Designing a nanobody against the ribosomal processing protease Prp

The nanobody covers a surface of Prp, a cysteine protease from Entomoplasmatales, made of a helical stretch and neighbouring strands and loops. It reaches this mix of hydrophobic, polar and acidic side chains mainly through its CDR2 and CDR3 loops. All structures and binding effects here are computed, not measured.

Target: MIKVKVKHESELIIQVEISGHAESGPYGQDLVCAAVSGITFGALNALDIHFSKDIDLEVLENKVIIKNKNLENQSLQTMLEMLKIQLSTIQSQYKQFIEIMEVY

Starting binder: EVQLLESGGGEVQPGGSLRLSCAASGFTLSDYIMSWYRQAPGKQREWVSVIFGRSIIGYAESVKGRFTISRDNAKNTLYLQMSSLRAEDTAVYYCARSYYDGPFFRVDSWGQGTLVTVKP

Backbone model:
């Protein structure tokens, strides 16, 4: 199961963590992996290009952690919310493969 | 045909440095996720470092601050600069090409490896 943790401070996203893996198996799991891959690595590339001074990207073997270092950057908040919404959109159709936890 | 050819391994004393190279052919290195792995005698192969995208880099905790991954896109070559080497860094080091698999990397091509020995 893919696990997404979204941490908030005062209604602003301060951290997004994406971990776990889809098991190789039924086509549904393969489709979920492909969707999550595009969303996650697309977001990492966009964040690195446009917000490199305002974020820390921690890439590990089985986990990605995105830390927001500038809560006053509204464009960064919009991009982080887009990431969350894209993951939630996939999760809504594939609830058994993706868990999203939001912490306020 | 995808080929990955590691070089630069050898024997070194503790605290020493080595630079590993991985010449890639059959694909454009900067279009892929590129990684270093290592396998110590009697142990499972473990991830060491990754580079992908414009400048996204990751390290295993055990090597963070001592190893530096880089690439030269004009030479289609991946590098691993190793410093402050320790006995536990003794392993065969492998260059790997990976593709995205959810939040993970899945290796689709391995090099043959280059041996690094850190003498006691």
């Amino acid at each position: 199961m893919i696990k997404v943790k979204v941490k908030h401070e005062s209604e602003l996203i301060i951290q997004v963590e994406i971990s776990g893996h889809a098991e190789s198996g039924p086509y549904g799991q393969d489709l979920v992996c492909a969707a999550v891959s595009g969303i996650t690595f697309g977001a990492l590339n966009a964040l690195d290009i446009h917000f490199s001074k305002d974020i820390d990207l921690e890439v590990l073997e089985n986990k990605v952690i995105i830390k927001n270092k500038n809560l006053e950057n509204q464009s960064l908040q919009t991009m982080l919310e887009m990431l969350k919404i894209q993951l939630s959109t996939i999760q809504s159709q594939y609830k058994q493969f993706i868990e999203i936890m939001e912490v306020y | 045909e995808v080929q990955l050819l590691e070089s630069g391994g050898g024997e070194v004393q503790p605290g020493g440095s080595l630079r590993l190279s991985c010449a890639a052919s059959g694909f454009t290195l900067s279009d892929y996720i590129m990684s270093w792995y290592r396998q110590a005698p009697g142990k499972q192969r473990e991830w060491v470092s990754v580079i992908f995208g414009r400048s996204i880099i990751g390290y295993a905790e055990s090597v963070k601050g001592r190893f530096t991954i880089s690439r030269d896109n004009a030479k289609n070559t991946l590098y691993l600069q190793m410093s402050s080497l320790r006995a536990e860094d003794t392993a065969v080091y492998y260059c790997a090409r990976s593709y995205y698999d959810g939040p993970f990397f899945r290796v689709d091509s391995w090099g043959q490896g280059t041996l690094v020995t850190v003498k006691p």

Each step mutates the parent, meaning the best design so far, which stays unless a replacement is named. Mutated residues belong to the binder; other residues are the target's unless stated otherwise.

Step 1 changes serine 55 to glycine and phenylalanine 105 to tyrosine. The serine hydrogen-bonds to Asp48, and the phenylalanine lies against Phe41 and Val59. Is this a gain, a loss or neutral for binding?

Prediction: A large loss. The complex cannot be modelled reliably, so contacts offer no explanation.

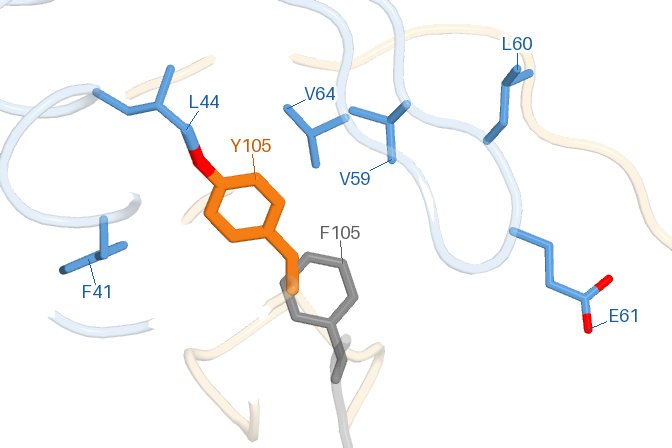
Phenylalanine 105 to tyrosine near Phe41 and Val59, with the old side chain gray, the new orange and target residues blue. Here and below, any dashes link polar atoms that lie close in one sampled model; the text follows the consensus of the predictions, so the two can differ.

Step 2 changes glycine 53 to serine and phenylalanine 104 to histidine. The glycine grazes Asn45; the phenylalanine meets Gly20, His21, Glu61 and Asn62. Does this variant bind less well than the parent?

Prediction: Yes, less well. Histidine hydrogen-bonds to His21 but gives up Gly20 and Glu61, while CDR2 loses contacts at Asn45 and Asp48. Either mutation could be responsible.

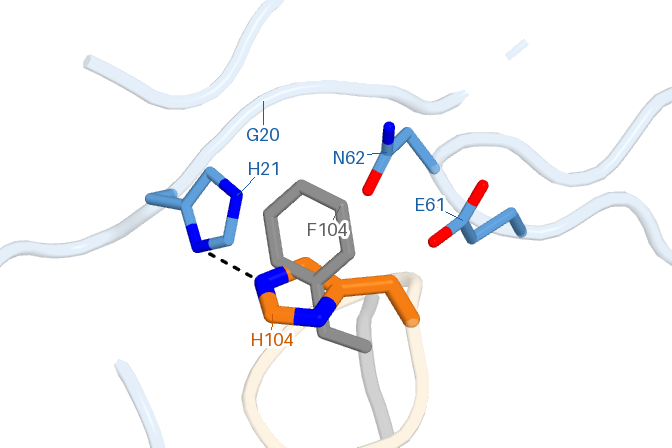
Phenylalanine 104 to histidine near His21 and Asn62.

Step 3 changes phenylalanine 105 to proline and arginine 106 to glutamate. The phenylalanine touches Phe41 and Val59; the arginine has no lasting partner. Which way does affinity move?

Prediction: Downward. Proline keeps only Phe41, and binder Pro103 leaves Ile18, perhaps because a second proline distorts the loop.

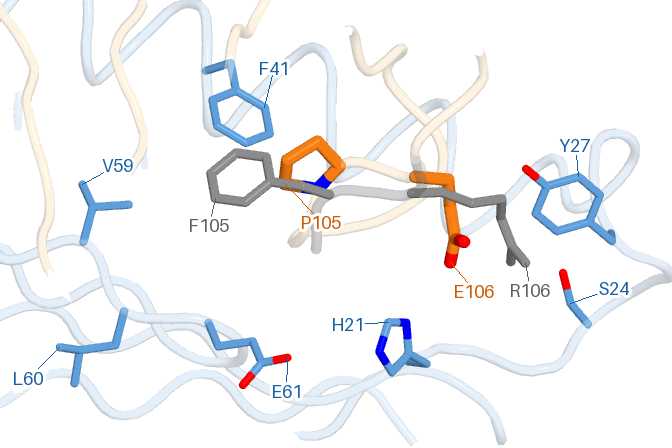
Phenylalanine 105 to proline and arginine 106 to glutamate, with His21 and Phe41.

Step 4 changes phenylalanine 52 to isoleucine and serine 55 to phenylalanine. The old ring covers Phe41, Leu44 and Val59; the serine bonds to Asp48. Does binding rise?

Prediction: No, it falls sharply. Isoleucine reaches only Phe41, and the new phenylalanine meets Asp48 without hydrogen bonds, probably a poor match for a carboxylate.

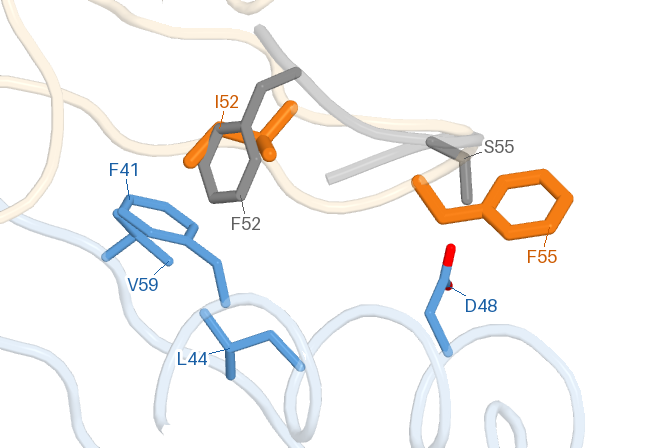
Phenylalanine 52 to isoleucine and serine 55 to phenylalanine, with Phe41 and Asp48.

Step 5 changes phenylalanine 52 to tryptophan and phenylalanine 104 to histidine. The first sits on the Phe41 patch, the second against the His21 and Asn62 loops. Is affinity enhanced?

Prediction: No, comparable. Tryptophan keeps the patch and hydrogen-bonds to Asn45, while histidine again bonds to His21. Gains may offset the histidine's reduced packing.

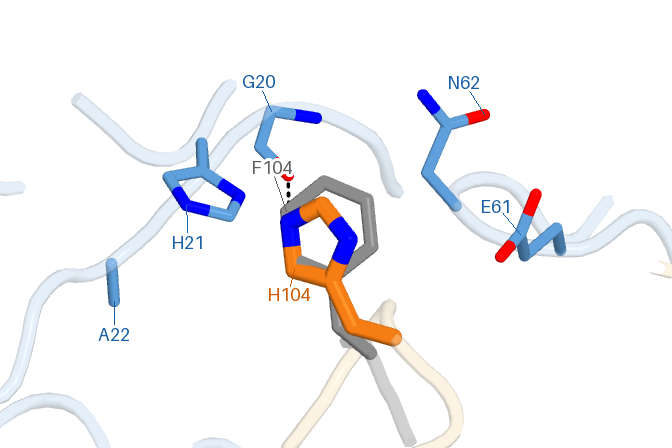
Phenylalanine 104 to histidine beside His21 and Glu61.

Step 6 changes isoleucine 57 to threonine and phenylalanine 105 to leucine. The isoleucine brushes Val59; the phenylalanine rests on Phe41 and Val59. Is complex formation favoured or disfavoured?

Prediction: Favoured, and this becomes the parent. Threonine still only brushes Val59, but leucine settles against Glu61 with a backbone-to-backbone hydrogen bond. Binder Tyr100 gains a bond to Ser37, suggesting a better-seated CDR3.

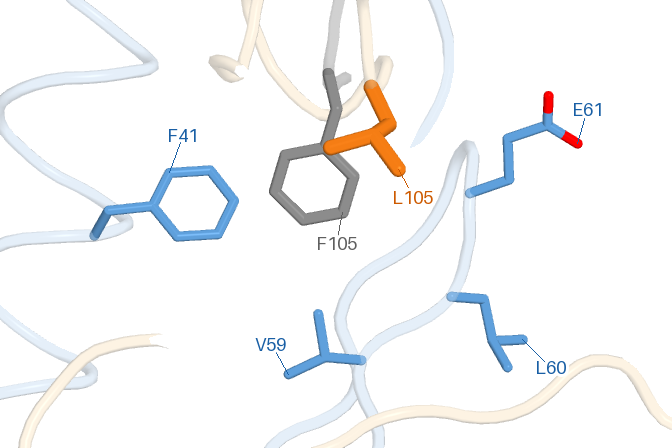
Phenylalanine 105 to leucine near Phe41 and Glu61.

Step 7 changes phenylalanine 52 to leucine and proline 103 to alanine. The phenylalanine touches Phe41, Leu44 and Val59; the proline touches Ile18, Ser19 and Gly20. Gain, loss or neutral?

Prediction: A gain, and both mutations carry forward. Leucine retains Phe41 and Val59, while alanine makes backbone hydrogen bonds with Gly20 and Lys63. Proline lacks an amide hydrogen, so supplying one plausibly helps.

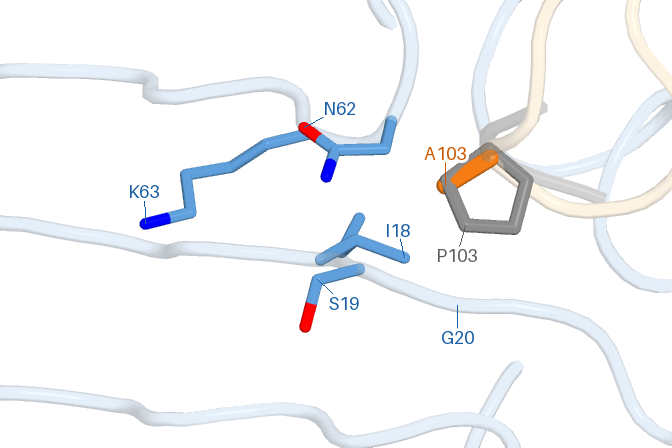
Proline 103 to alanine near Gly20 and Lys63.

Step 8 changes serine 30 to arginine and glycine 102 to alanine. The serine has no stable contact; the glycine backbone bonds to Ser37. Does this variant bind less well?

Prediction: No, about as well. Arginine finds no partner. Alanine keeps the bond and adds packing against Ile2, His21, Cys33 and Val36, so a methyl group apparently fits.

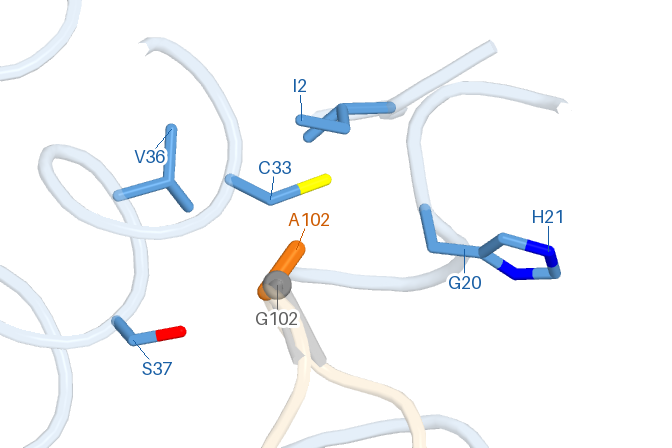
Glycine 102 to alanine near Cys33, Val36 and Ser37.

Step 9 changes glycine 102 to serine and phenylalanine 104 to serine. The glycine bonds to Ser37; the phenylalanine leans on His21 and Asn62. Which way does affinity move?

Prediction: It stays roughly put. Binder Ser102 keeps the Ser37 bond, and binder Ser104 hydrogen-bonds to Gly20, His21 and Asn62, possibly making up for the missing ring.

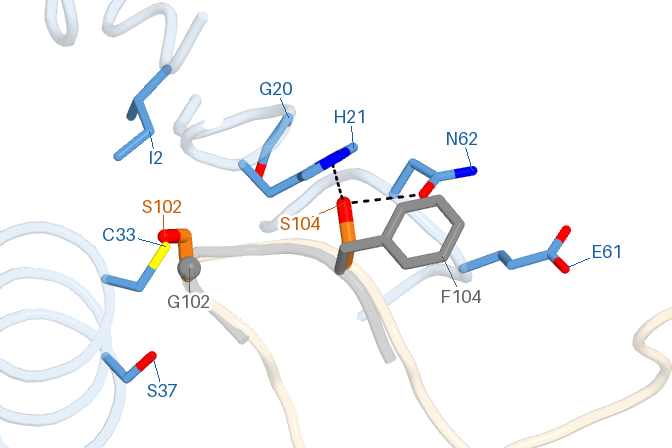
Glycine 102 and phenylalanine 104 to serine, with His21 and Ser37.

Step 10 changes serine 55 to histidine and glycine 58 to threonine. In this parent they only skim Asp48 and Val59, respectively. Does binding rise?

Prediction: No, it falls steeply. Histidine hydrogen-bonds to Asp48 and threonine to Val59, yet binder Arg54 loses its salt bridge to Asp48. The added bulk may displace CDR2.

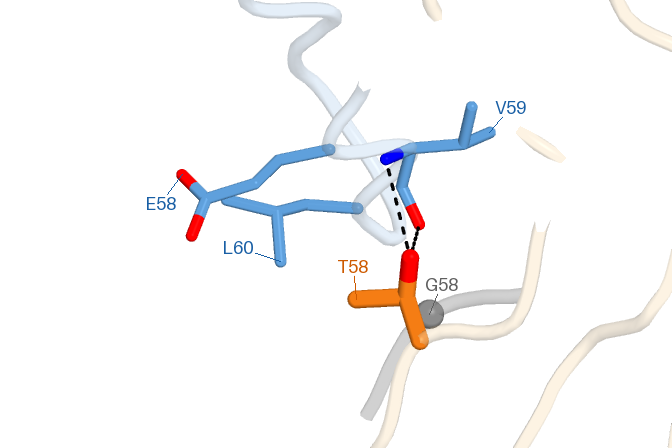
Glycine 58 to threonine near Val59 and Leu60.

Step 11 changes alanine 103 to tyrosine and phenylalanine 104 to leucine. The alanine touches Ile18 and Ser19 and bonds to Gly20 and Lys63; the phenylalanine meets His21 and Asn62. Is affinity enhanced?

Prediction: No, comparable. Both keep those contacts, and tyrosine also reaches Ile2, Val36 and Thr40. Backbone pairing may matter more here than extra packing.

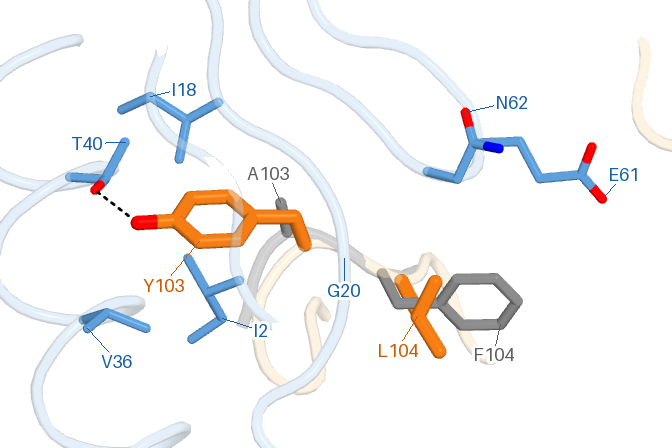
Alanine 103 to tyrosine and phenylalanine 104 to leucine, with Thr40 and Asn62.

Step 12 changes isoleucine 33 to threonine and phenylalanine 104 to leucine. The isoleucine, in CDR1, has no regular partner; the phenylalanine touches His21 and Asn62. Is complex formation favoured or disfavoured?

Prediction: Favoured, giving a new parent. Threonine makes no lasting contact and leucine keeps the same partners, so the contacts leave the improvement unexplained.

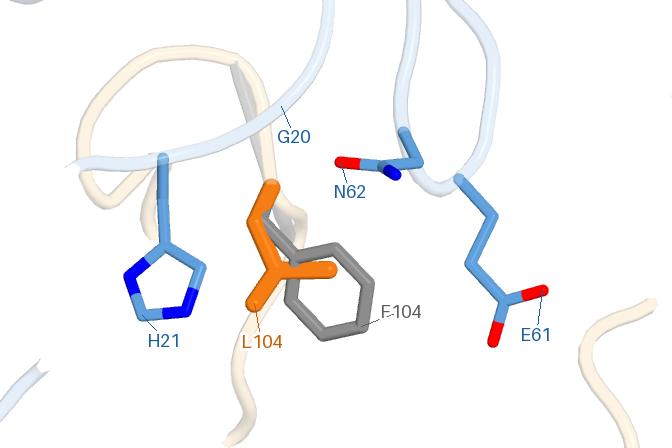
Phenylalanine 104 to leucine near His21 and Asn62.

Step 13 changes glycine 58 to leucine and arginine 106 to asparagine. They lightly touch Val59 and His21, respectively. Gain, loss or neutral?

Prediction: A large loss. No dependable binding arrangement emerges, so crowding at binder position 58 is only a guess.

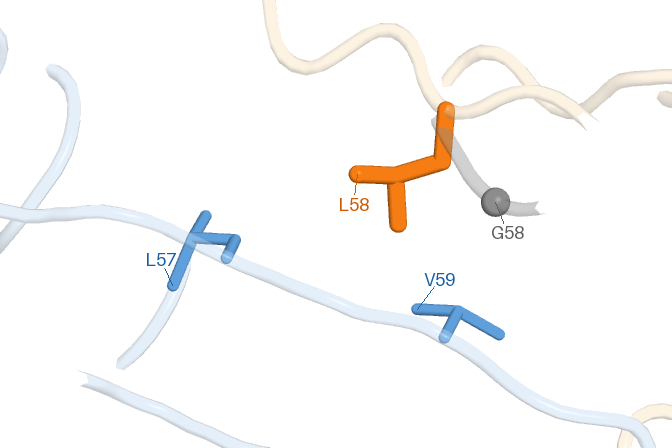
Glycine 58 to leucine near Leu57 and Val59.

Step 14 changes leucine 105 to histidine and arginine 106 to tyrosine. The leucine lies against Glu61 and bonds to its backbone; the arginine grazes His21. Does this variant bind less well?

Prediction: Yes, much less well. Tyrosine reaches Tyr27, and histidine stays beside Glu61 without the backbone bond, which may loosen CDR3.

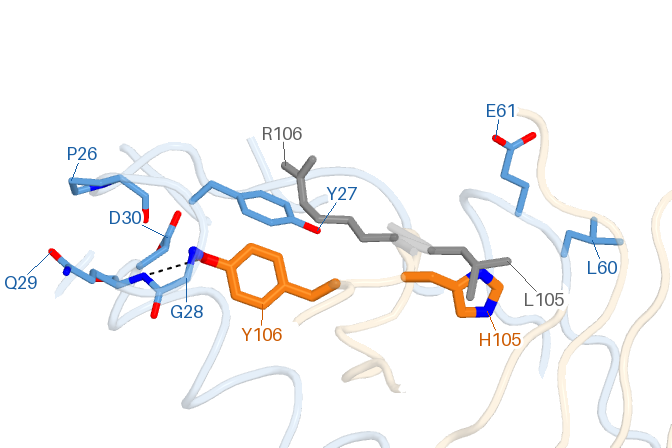
Leucine 105 to histidine and arginine 106 to tyrosine, with Tyr27 and Glu61.

Step 15 changes isoleucine 56 to arginine and tyrosine 100 to histidine. The isoleucine nestles among Leu44, Asp48, Leu57 and Val59; the tyrosine touches Phe41 and bonds to Ser37 and Leu60. Which way does affinity move?

Prediction: Downward. Arginine takes over the Asp48 salt bridge from binder Arg54 but abandons Leu44 and Val59, and histidine loses the Leu60 bond. Swapping salt bridges probably cannot repay these losses.

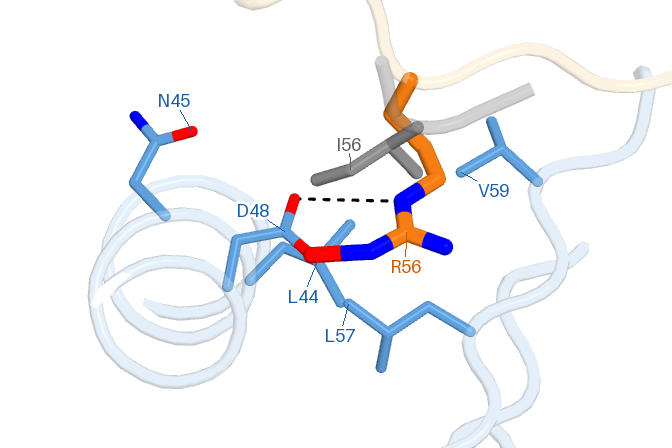
Isoleucine 56 to arginine near Leu44 and Asp48.

Step 16 changes alanine 103 to asparagine and leucine 105 to lysine. The alanine backbone pairs with Gly20 and Lys63, the leucine backbone with Glu61. Does binding rise?

Prediction: No, it drops sharply. Lysine forms a salt bridge with Glu61, but asparagine merely skims Asn62. Those backbone bonds all disappear, a likely cause.

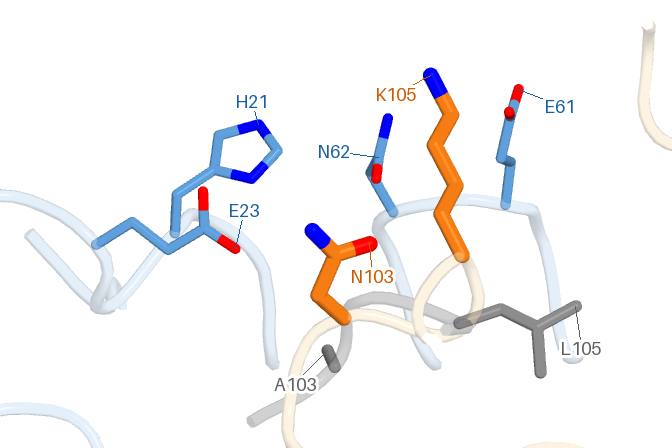
Alanine 103 to asparagine and leucine 105 to lysine near Glu61 and Asn62, with the old binder overlaid on the new pose.

Step 17 changes tyrosine 100 to arginine and alanine 103 to lysine. The tyrosine engages Ser37, Phe41 and Leu60; the alanine engages Ile18 through Gly20 and Lys63. Is affinity enhanced?

Prediction: No, greatly diminished. Arginine holds no contact, lysine just brushes Ser37, and neighbouring binder residues lose contacts too. The long, charged side chains appear to unseat CDR3.

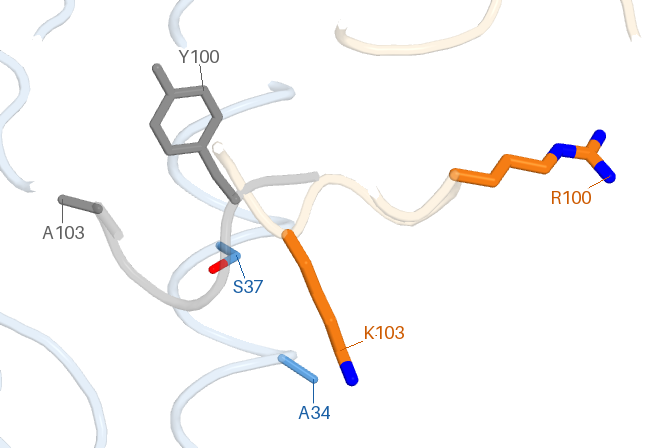
Tyrosine 100 to arginine and alanine 103 to lysine near Ala34 and Ser37, with the old binder overlaid on the new pose.

Step 18 changes aspartate 101 to serine and arginine 106 to leucine. The aspartate rests on Cys33; the arginine skims His21. Is complex formation favoured or disfavoured?

Prediction: Neither, to any clear degree. Serine hydrogen-bonds to His21, leucine has no partner, and binder Gly102 bonds to the Cys33 backbone, seemingly an even trade.

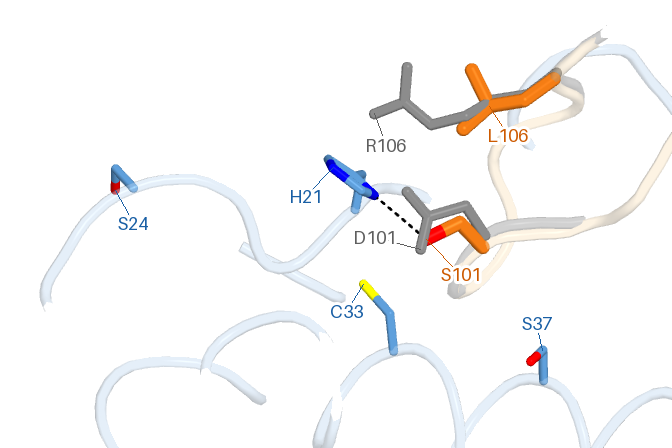
Aspartate 101 to serine and arginine 106 to leucine, with His21 and Cys33.

Step 19 changes glycine 58 to methionine and tyrosine 100 to arginine. The glycine grazes Val59; the tyrosine contacts Ser37, Phe41 and Leu60. Gain, loss or neutral?

Prediction: A large loss. Arginine preserves the tyrosine's contacts and methionine meets Glu58 and Val59, but binder Trp47 and Val50 lose packing and binder Arg54 loses its salt bridge. Bulk at position 58 may again push CDR2 aside.

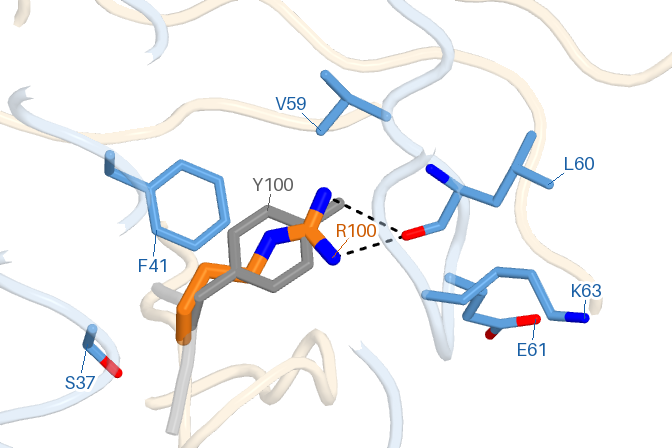
Tyrosine 100 to arginine near Ser37, Phe41 and Leu60.

The best design comes from step 12, with a confidently modelled interface and far better predicted binding than the start. This binder carries Thr33, Leu52, Thr57, Ala103, Leu104 and Leu105.

Final binder: EVQLLESGGGEVQPGGSLRLSCAASGFTLSDYTMSWYRQAPGKQREWVSVILGRSITGYAESVKGRFTISRDNAKNTLYLQMSSLRAEDTAVYYCARSYYDGALLRVDSWGQGTLVTVKP

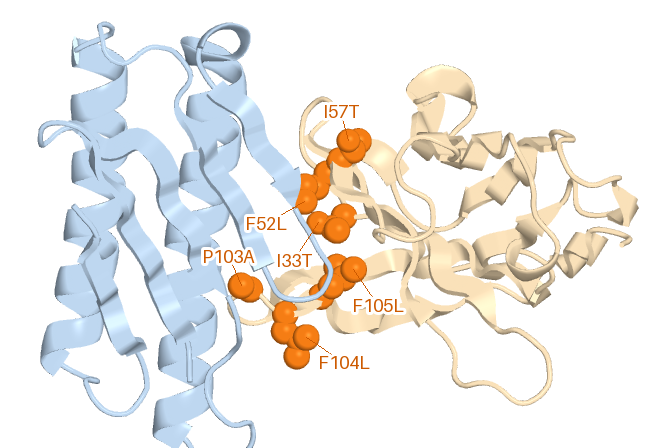
The final complex, target pale blue and binder pale orange, with side chains that differ from the start as orange spheres.

The predictions favour a CDR3 that pairs its backbone with the target's: binder Ala103 with Gly20 and Lys63, and binder Leu105 with Glu61. They also favour keeping binder Tyr100 against Phe41 and a small residue at position 102 beside Ser37. Binder position 103 has room for tyrosine, and 104 accepts leucine, phenylalanine or serine.

In CDR2, they favour aliphatic side chains at 50, 52 and 56 over the target's Phe41, Leu44 and Val59, with binder Arg54 bridging to Asp48 and glycine at 58. From the framework, binder Trp47 covers Leu60 and Glu61, and binder Lys64 pairs with Glu58.

They disfavour designs with larger residues at binder positions 55 or 58, arginine at 56 or 100, asparagine or lysine at 103, and proline or polar residues at 105. Because the mutations come in pairs, each of these single-position preferences remains an inference.